User: A lone tyrosine stands out in a mostly helical site on a winged helix DNA-binding domain-containing protein from Actinomycetes. How does this 86-residue minibinder meet that site?

Target: MPVGPDDTGGLDPVVHPIARLSICALLASGAEWLDFAAVRDSTGLSDSALSKHARTLEDAGYLEVRKGAVGRRPRTWFRLTPTGLRRYTAHVAALRALTT

Starting binder: NKKREEKLYAVVAVFTLAQNALEDPNGSKKDKKKIKKLLKKLFKKVGKPKNGKKYYLEMIKLLAEPIDYEKIEKFLKEILKDAEAN

The two are predicted to dock like this:
Amino acid sequence: MPVGPDDTGGLDPVVHPIARLSICALLASGAEWLDFAAVRDSTGLSDSALSKHARTLEDAGYLEVRKGAVGRRPRTWFRLTPTGLRRYTAHVAALRALTT
Amino acid sequence: NKKREEKLYAVVAVFTLAQNALEDPNGSKKDKKKIKKLLKKLFKKVGKPKNGKKYYLEMIKLLAEPIDYEKIEKFLKEILKDAEAN
Repeated sequence: MPVGPDDTGGLDPVVHPIARLSICALLASGAEWLDFAAVRDSTGLSDSALSKHARTLEDAGYLEVRKGAVGRRPRTWFRLTPTGLRRYTAHVAALRALTT
Repeated sequence: NKKREEKLYAVVAVFTLAQNALEDPNGSKKDKKKIKKLLKKLFKKVGKPKNGKKYYLEMIKLLAEPIDYEKIEKFLKEILKDAEAN
């Protein structure tokens, strides 16, 4: 049981907003690195919205961000950390519990 | 921004339900392979804003039930068909 109040009914406030939940769901399905464009195109988020939400997830320790280059163009890749995957999975379990 | 929310809800519905099924230790390799194939096709298509909240509510209902691969496959195929129509 996480330390701290359960004022969200067991839901993780970092994961609960639909934009961040969709990023987590997308990344959890493959457990692999996805580049920025792939996540953006699948979620339909703007570049700025994706960057902001990815930063929030990274700051919480749920998302790993890798930067590099393909040729001379910068590229960014995302992957859930083990913590992020566990928190997302627990959040889904909390959603399921609300329907029973 | 209601249109963007519909897209996000559809993404959550697809990938959350699929991941829940893929984590099932009782699911056959064959069933999981079918779901993975559907996810690959949906990966770049599921973001179209259409019926996203409807799919999200259906996902919640399916999550509350024992895992039924036929129902999950049908659900994912319906969303894929809808996404391809846009």

Expert: Its first helix lies across the site, reaching from target Leu45 to Tyr88, with the second and third helices adding flanking contacts. All structures and outcomes here come from computer prediction, not laboratory measurement. Each trial alters the template, meaning the best design so far.

User: What does Y9F+V12M+L63E do? Binder Tyr9 and Val12 touch target Ile18, Val12 also meets target Leu21 and Ser22, and binder Leu63 grazes target Val92 and Arg96.

Expert: It ranks worse, and the binder cannot be placed reliably. Methionine may crowd a snug spot, but no replacement can be blamed individually.

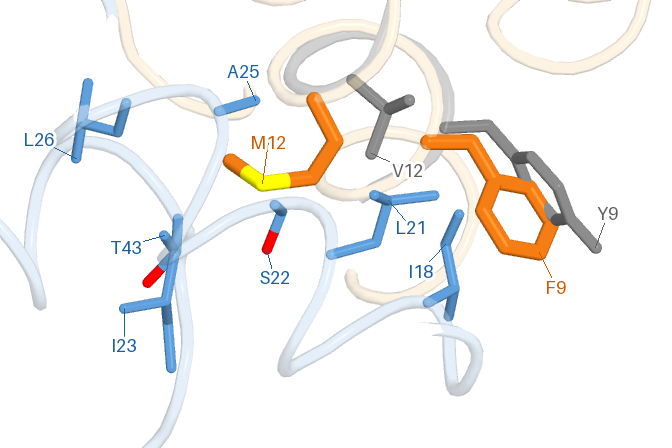
V12M and Y9F overlaid on the template's pose near target Ile18 and Ser22, with old side chains gray, new ones orange and target residues blue. Only one of the repeated predictions is pictured each time, with dashes for its possible hydrogen bonds; some don't hold up in repeat predictions, and the text doesn't count them.

User: And K7S+F43R? Binder Lys7 rests against target Thr43 and Gly44. Binder Phe43, in the second helix, covers target Leu26, Leu34 and Ala38, with a backbone hydrogen bond to Ser42.

Expert: The ranking hardly moves, so the template stays. Ser7 makes only glancing contact, while Arg43 keeps target Leu34 and Ser42 and forms a salt bridge with Glu32. That charge pair may offset lost packing.

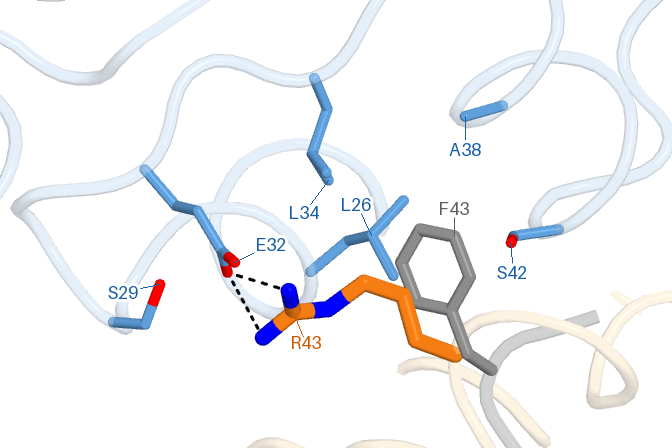
F43R among target Leu26, Glu32 and Leu34.

User: What about Y9F+T16F+Y56M? Binder Tyr9 touches target Ile18, Thr16 hydrogen-bonds to target Tyr88 and meets Val92, and binder Tyr56 brushes target Leu95.

Expert: This is expected to hurt. No dependable pose emerges, though phenylalanine could plausibly be too bulky for threonine's space.

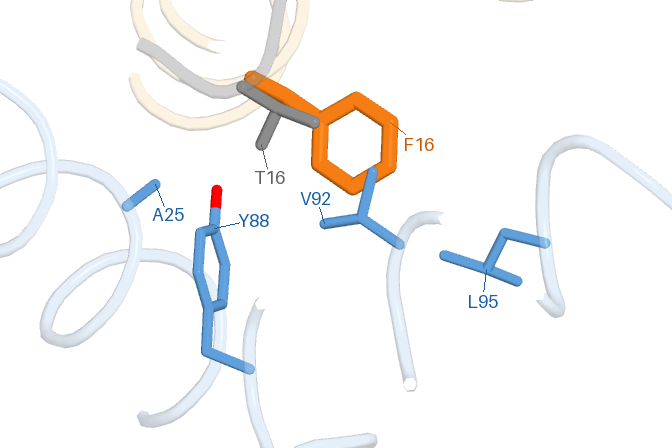
T16F near target Tyr88 and Val92.

User: How does L8I+Y9G+Y56D fare? Binder Leu8 nestles among target Ile18, Ala19, Thr43 and Leu45, and the two tyrosines lie by target Ile18 and Leu95.

Expert: It is less likely to bind, by the model, and its placement is uncertain. Isoleucine may fit the hollow poorly, or glycine may loosen the first helix.

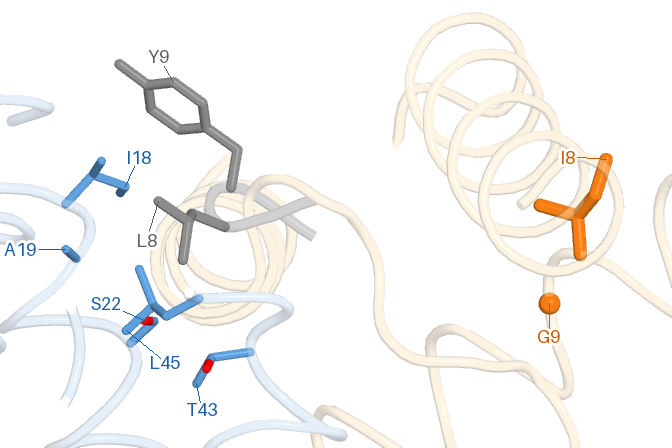
L8I and Y9G overlaid on the template's pose by target Ile18, Ala19 and Leu45.

User: What of T16F+L63E, changing the binder threonine bonded to target Tyr88 and the leucine skimming target Val92 and Arg96?

Expert: The predicted effect is negative, with no clear binding arrangement. Both replacements appear in earlier unfavorable combinations, but neither is tested alone.

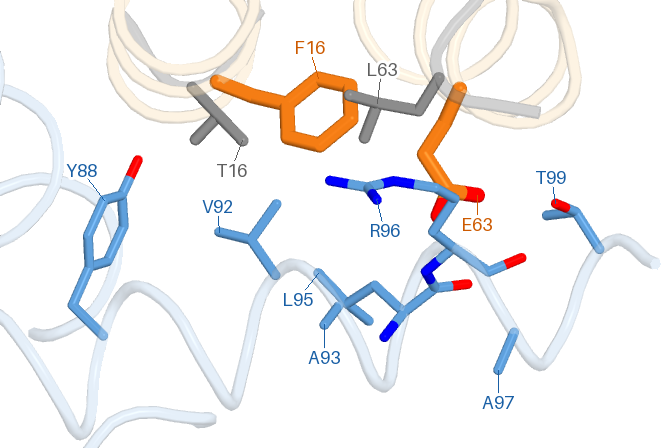
T16F and L63E overlaid on the template's pose near target Tyr88, Val92 and Arg96.

User: And N20L? Binder Asn20, in the first helix, has no consistent target contact.

Expert: It ranks better and becomes the template. Leu20 only brushes target Arg96, but contacts appear elsewhere: binder Arg4 bonds to the backbone of target Gly44, Ala64 meets target Thr99, and the backbone of binder Glu65 bonds to target Arg96. Leucine favors helices more than asparagine does, so it may steady the whole binding face.

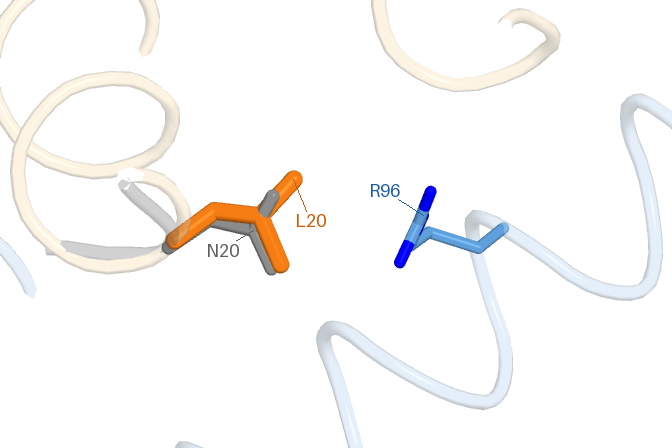
N20L beside target Arg96.

User: What does K7R+T16V do? Binder Lys7 now bonds to the backbone of target Asp41 besides touching Thr43 and Gly44. Binder Thr16 still meets target Tyr88 and Val92.

Expert: The pair is expected to help and is carried forward. Arg7 keeps lysine's contacts, and Val16 stays against target Val92 while losing the hydrogen bond to Tyr88. A nonpolar group of threonine's size may suit that greasy patch, though the two effects are not separated.

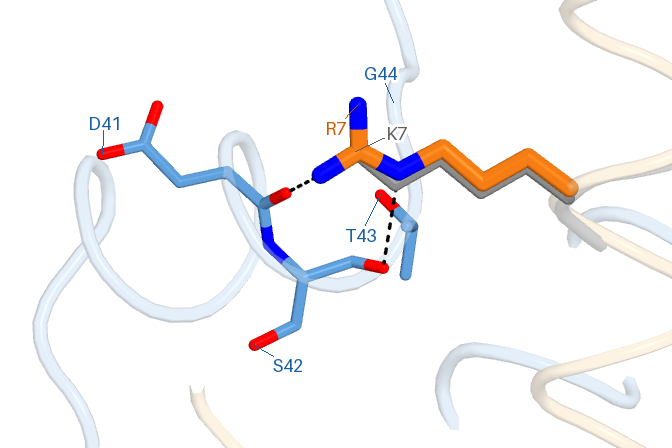
K7R near target Asp41, Thr43 and Gly44.

User: How about L8R+V12L? Binder Leu8 fills the hollow between target Ile18 and Leu45, and binder Val12 faces target Ile18, Leu21 and Ser22.

Expert: It ranks far worse, without a trustworthy pose. Burying a charge in that largely nonpolar hollow is probably costly, and Leu12 may add crowding.

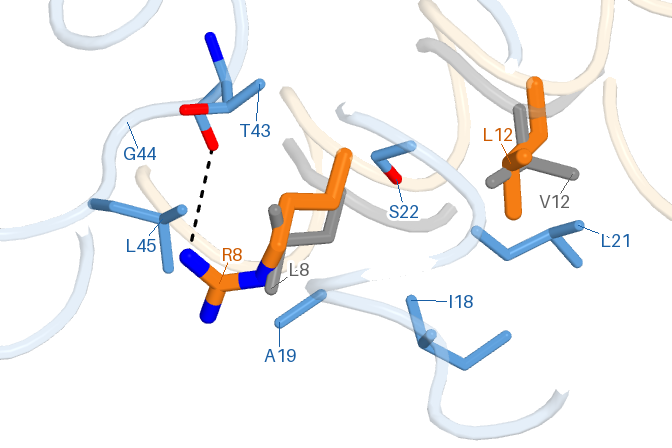
L8R and V12L near target Ile18, Leu21, Ser22 and Leu45.

User: And Y9R+E65G? Binder Tyr9 leans on target Ile18, while Glu65, in a binder loop, bonds through its backbone to target Arg96.

Expert: This is more likely to bind, by the model, and both replacements join the template. Arg9 and Gly65 keep those same contacts, which leaves the gain unexplained.

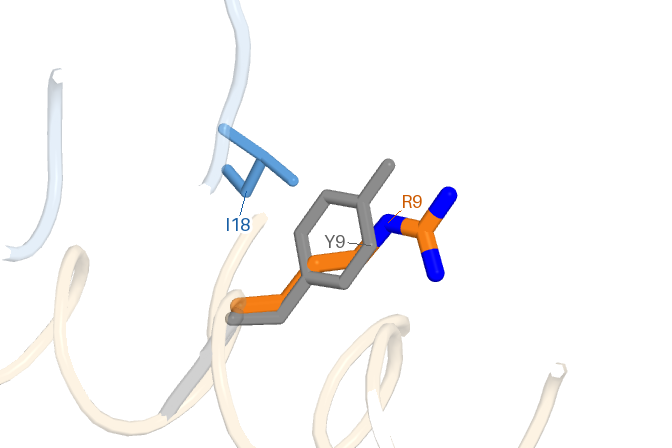
Y9R beside target Ile18.

User: What happens with R7K+F43R? Binder Arg7 bonds to the backbone of target Asp41, and binder Phe43 covers target Leu26, Leu34 and Ala38.

Expert: The predicted effect is strongly negative. Lys7 has no lasting contact, and Arg43 trades the nonpolar patch for a hydrogen bond to target Ser29. Loosening both spots together may be the problem.

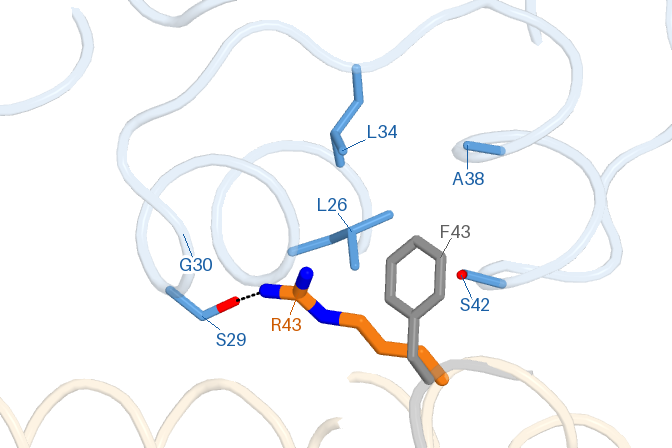
F43R near target Leu26, Ser29 and Leu34.

User: What about R7Y+L63K? Binder Arg7 meets target Asp41 and Gly44, and binder Leu63 now lies against target Arg96, bonding to it through the backbone.

Expert: It is expected to hurt badly, and the model settles on no convincing pose. Lysine could be repelled by target Arg96, though the tyrosine may also contribute.

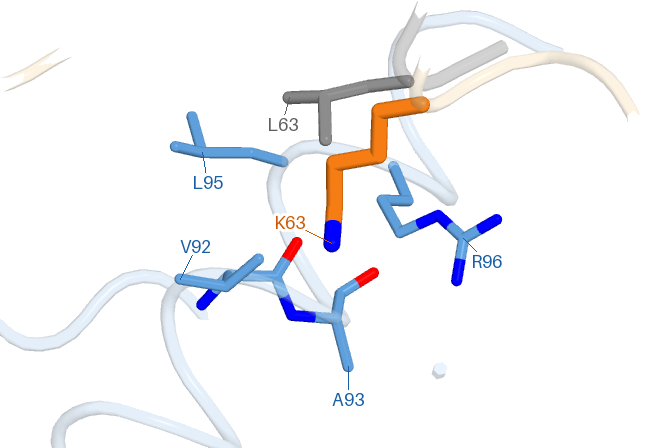
L63K overlaid on the template's pose near target Val92 and Arg96.

User: And R7V+F43Y, changing the binder arginine at target Asp41 and the phenylalanine over target Leu26, Leu34 and Ala38?

Expert: That ranks worse. Tyr43 preserves the ring's contacts, while Val7 touches only target Thr43. The lost hydrogen bond to target Asp41 or the added hydroxyl by a nonpolar patch could matter.

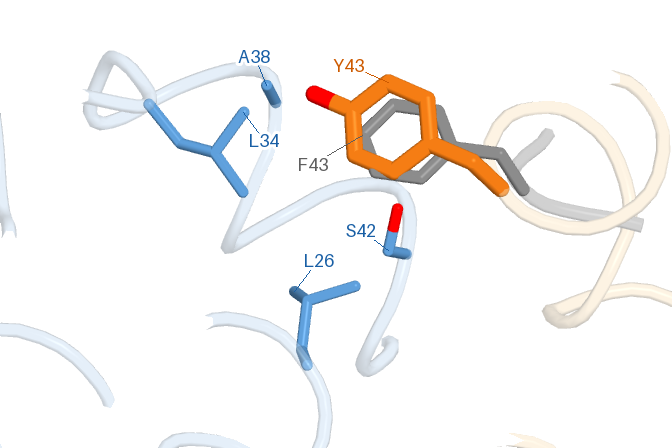
F43Y among target Leu26, Leu34 and Ala38.

User: How does L8V+F15V fare? Binder Leu8 occupies the hollow by target Ile18, and Phe15, two helical turns along, covers target Ala25 and Leu26.

Expert: It is much less likely to bind, by the model, and cannot be positioned with confidence. Both side chains shrink, probably leaving central nonpolar surfaces unfilled.

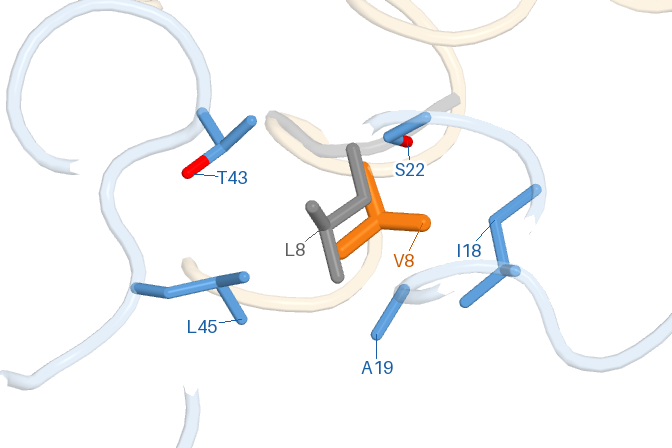
L8V overlaid on the template's pose among target Ile18, Ala19 and Leu45.

User: What does R7K do alone, given Arg7's contacts with target Asp41 and Gly44?

Expert: The predicted effect is about neutral, and the template keeps arginine. Lys7 merely grazes target Thr43, so the hydrogen bond seems dispensable here. This suggests that T16V drives the gain in K7R+T16V, and that F43R contributes to the drop in R7K+F43R.

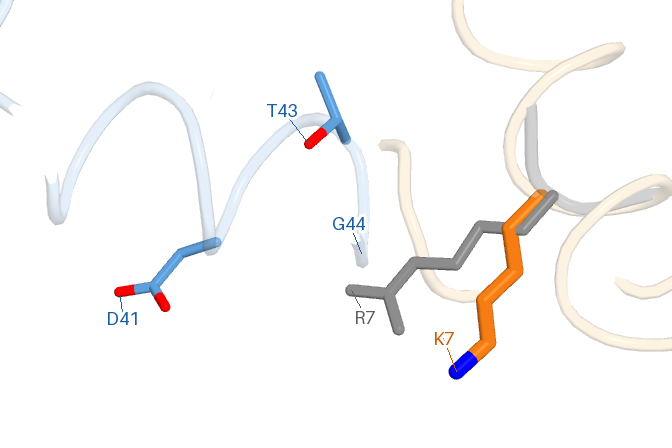
R7K near target Asp41, Thr43 and Gly44.

User: And Q19S+L39V+F43R? Binder Gln19 touches target Ala28, Ser29 and Tyr88, binder Leu39 skims target Ser29, and binder Phe43 covers the patch at target Leu26.

Expert: It ranks far better and becomes the template. Ser19 keeps glutamine's contacts and adds a hydrogen bond to target Tyr88. Binder Val39 and Leu22 settle against target Ser29, while Arg43 retains target Leu26 and the backbone bond to Ser42. Smaller side chains may let the binder sit closer to the target's loop, but the credit cannot be divided, and F43R's effect appears to depend on its surroundings.

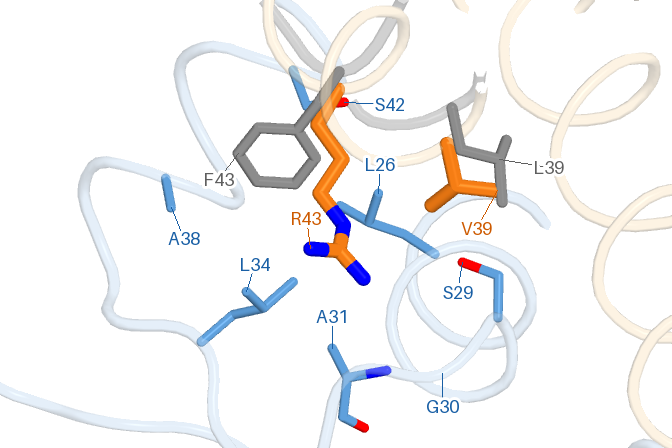
F43R and L39V near target Leu26, Ser29 and Ser42.

User: What about R7H? Binder Arg7 now bonds to the backbones of target Asp41 and Ser42 and touches Thr43 and Gly44.

Expert: The ranking is essentially unchanged, so arginine stays. His7 bonds to the backbones of target Ser42 and Thr43, probably a comparable exchange.

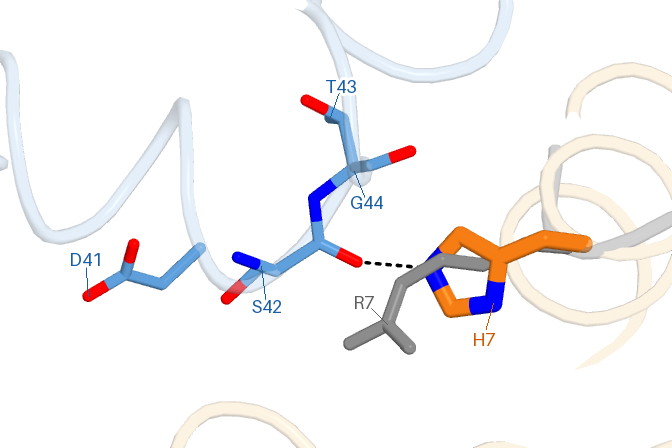
R7H beside target Asp41, Ser42 and Thr43.

User: Which design is best overall?

Expert: The one carrying K7R+Y9R+T16V+Q19S+N20L+L39V+F43R+E65G. It ranks far better than the start, and its interface is predicted with confidence.

Final binder: NKKREERLRAVVAVFVLASLALEDPNGSKKDKKKIKKLVKKLRKKVGKPKNGKKYYLEMIKLLAGPIDYEKIEKFLKEILKDAEAN

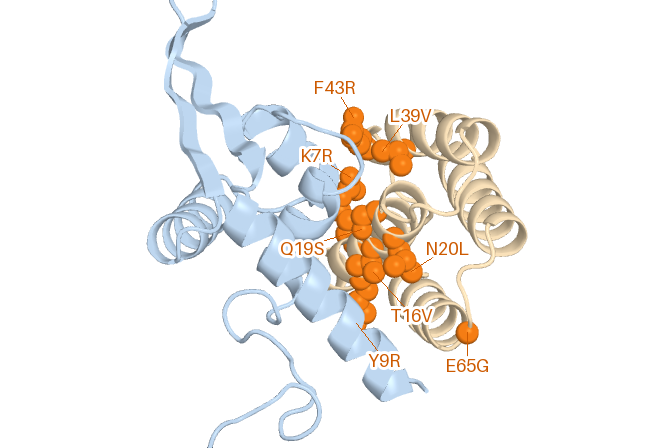
The final complex, with the target pale blue, the binder pale orange and side chains that differ from the start as orange spheres.

User: What does this target want from a binder?

Expert: The predictions favor a closely fitted nonpolar stripe on the binder's first helix: Leu8 between target Ile18 and Leu45, Val11 and Val12 by target Ser22, Phe15 over target Ala25 and Leu26, and a compact Val16 at target Val92. Leucine at binder position 20 is the only replacement predicted to help on its own.

Around that stripe, they favor a small hydrogen-bonding residue at 19 facing target Tyr88, together with valine at 39 and arginine at 43. Binder Ile60, Leu63 and Ala64 supply nonpolar contacts at target Arg96 and Thr99. Position 7 accepts arginine, lysine or histidine.

They disfavor charge or reshaping at binder position 8, extra bulk at 12 or 16, a smaller residue at 15, and charge at 63, although each of these warnings rests on combined replacements.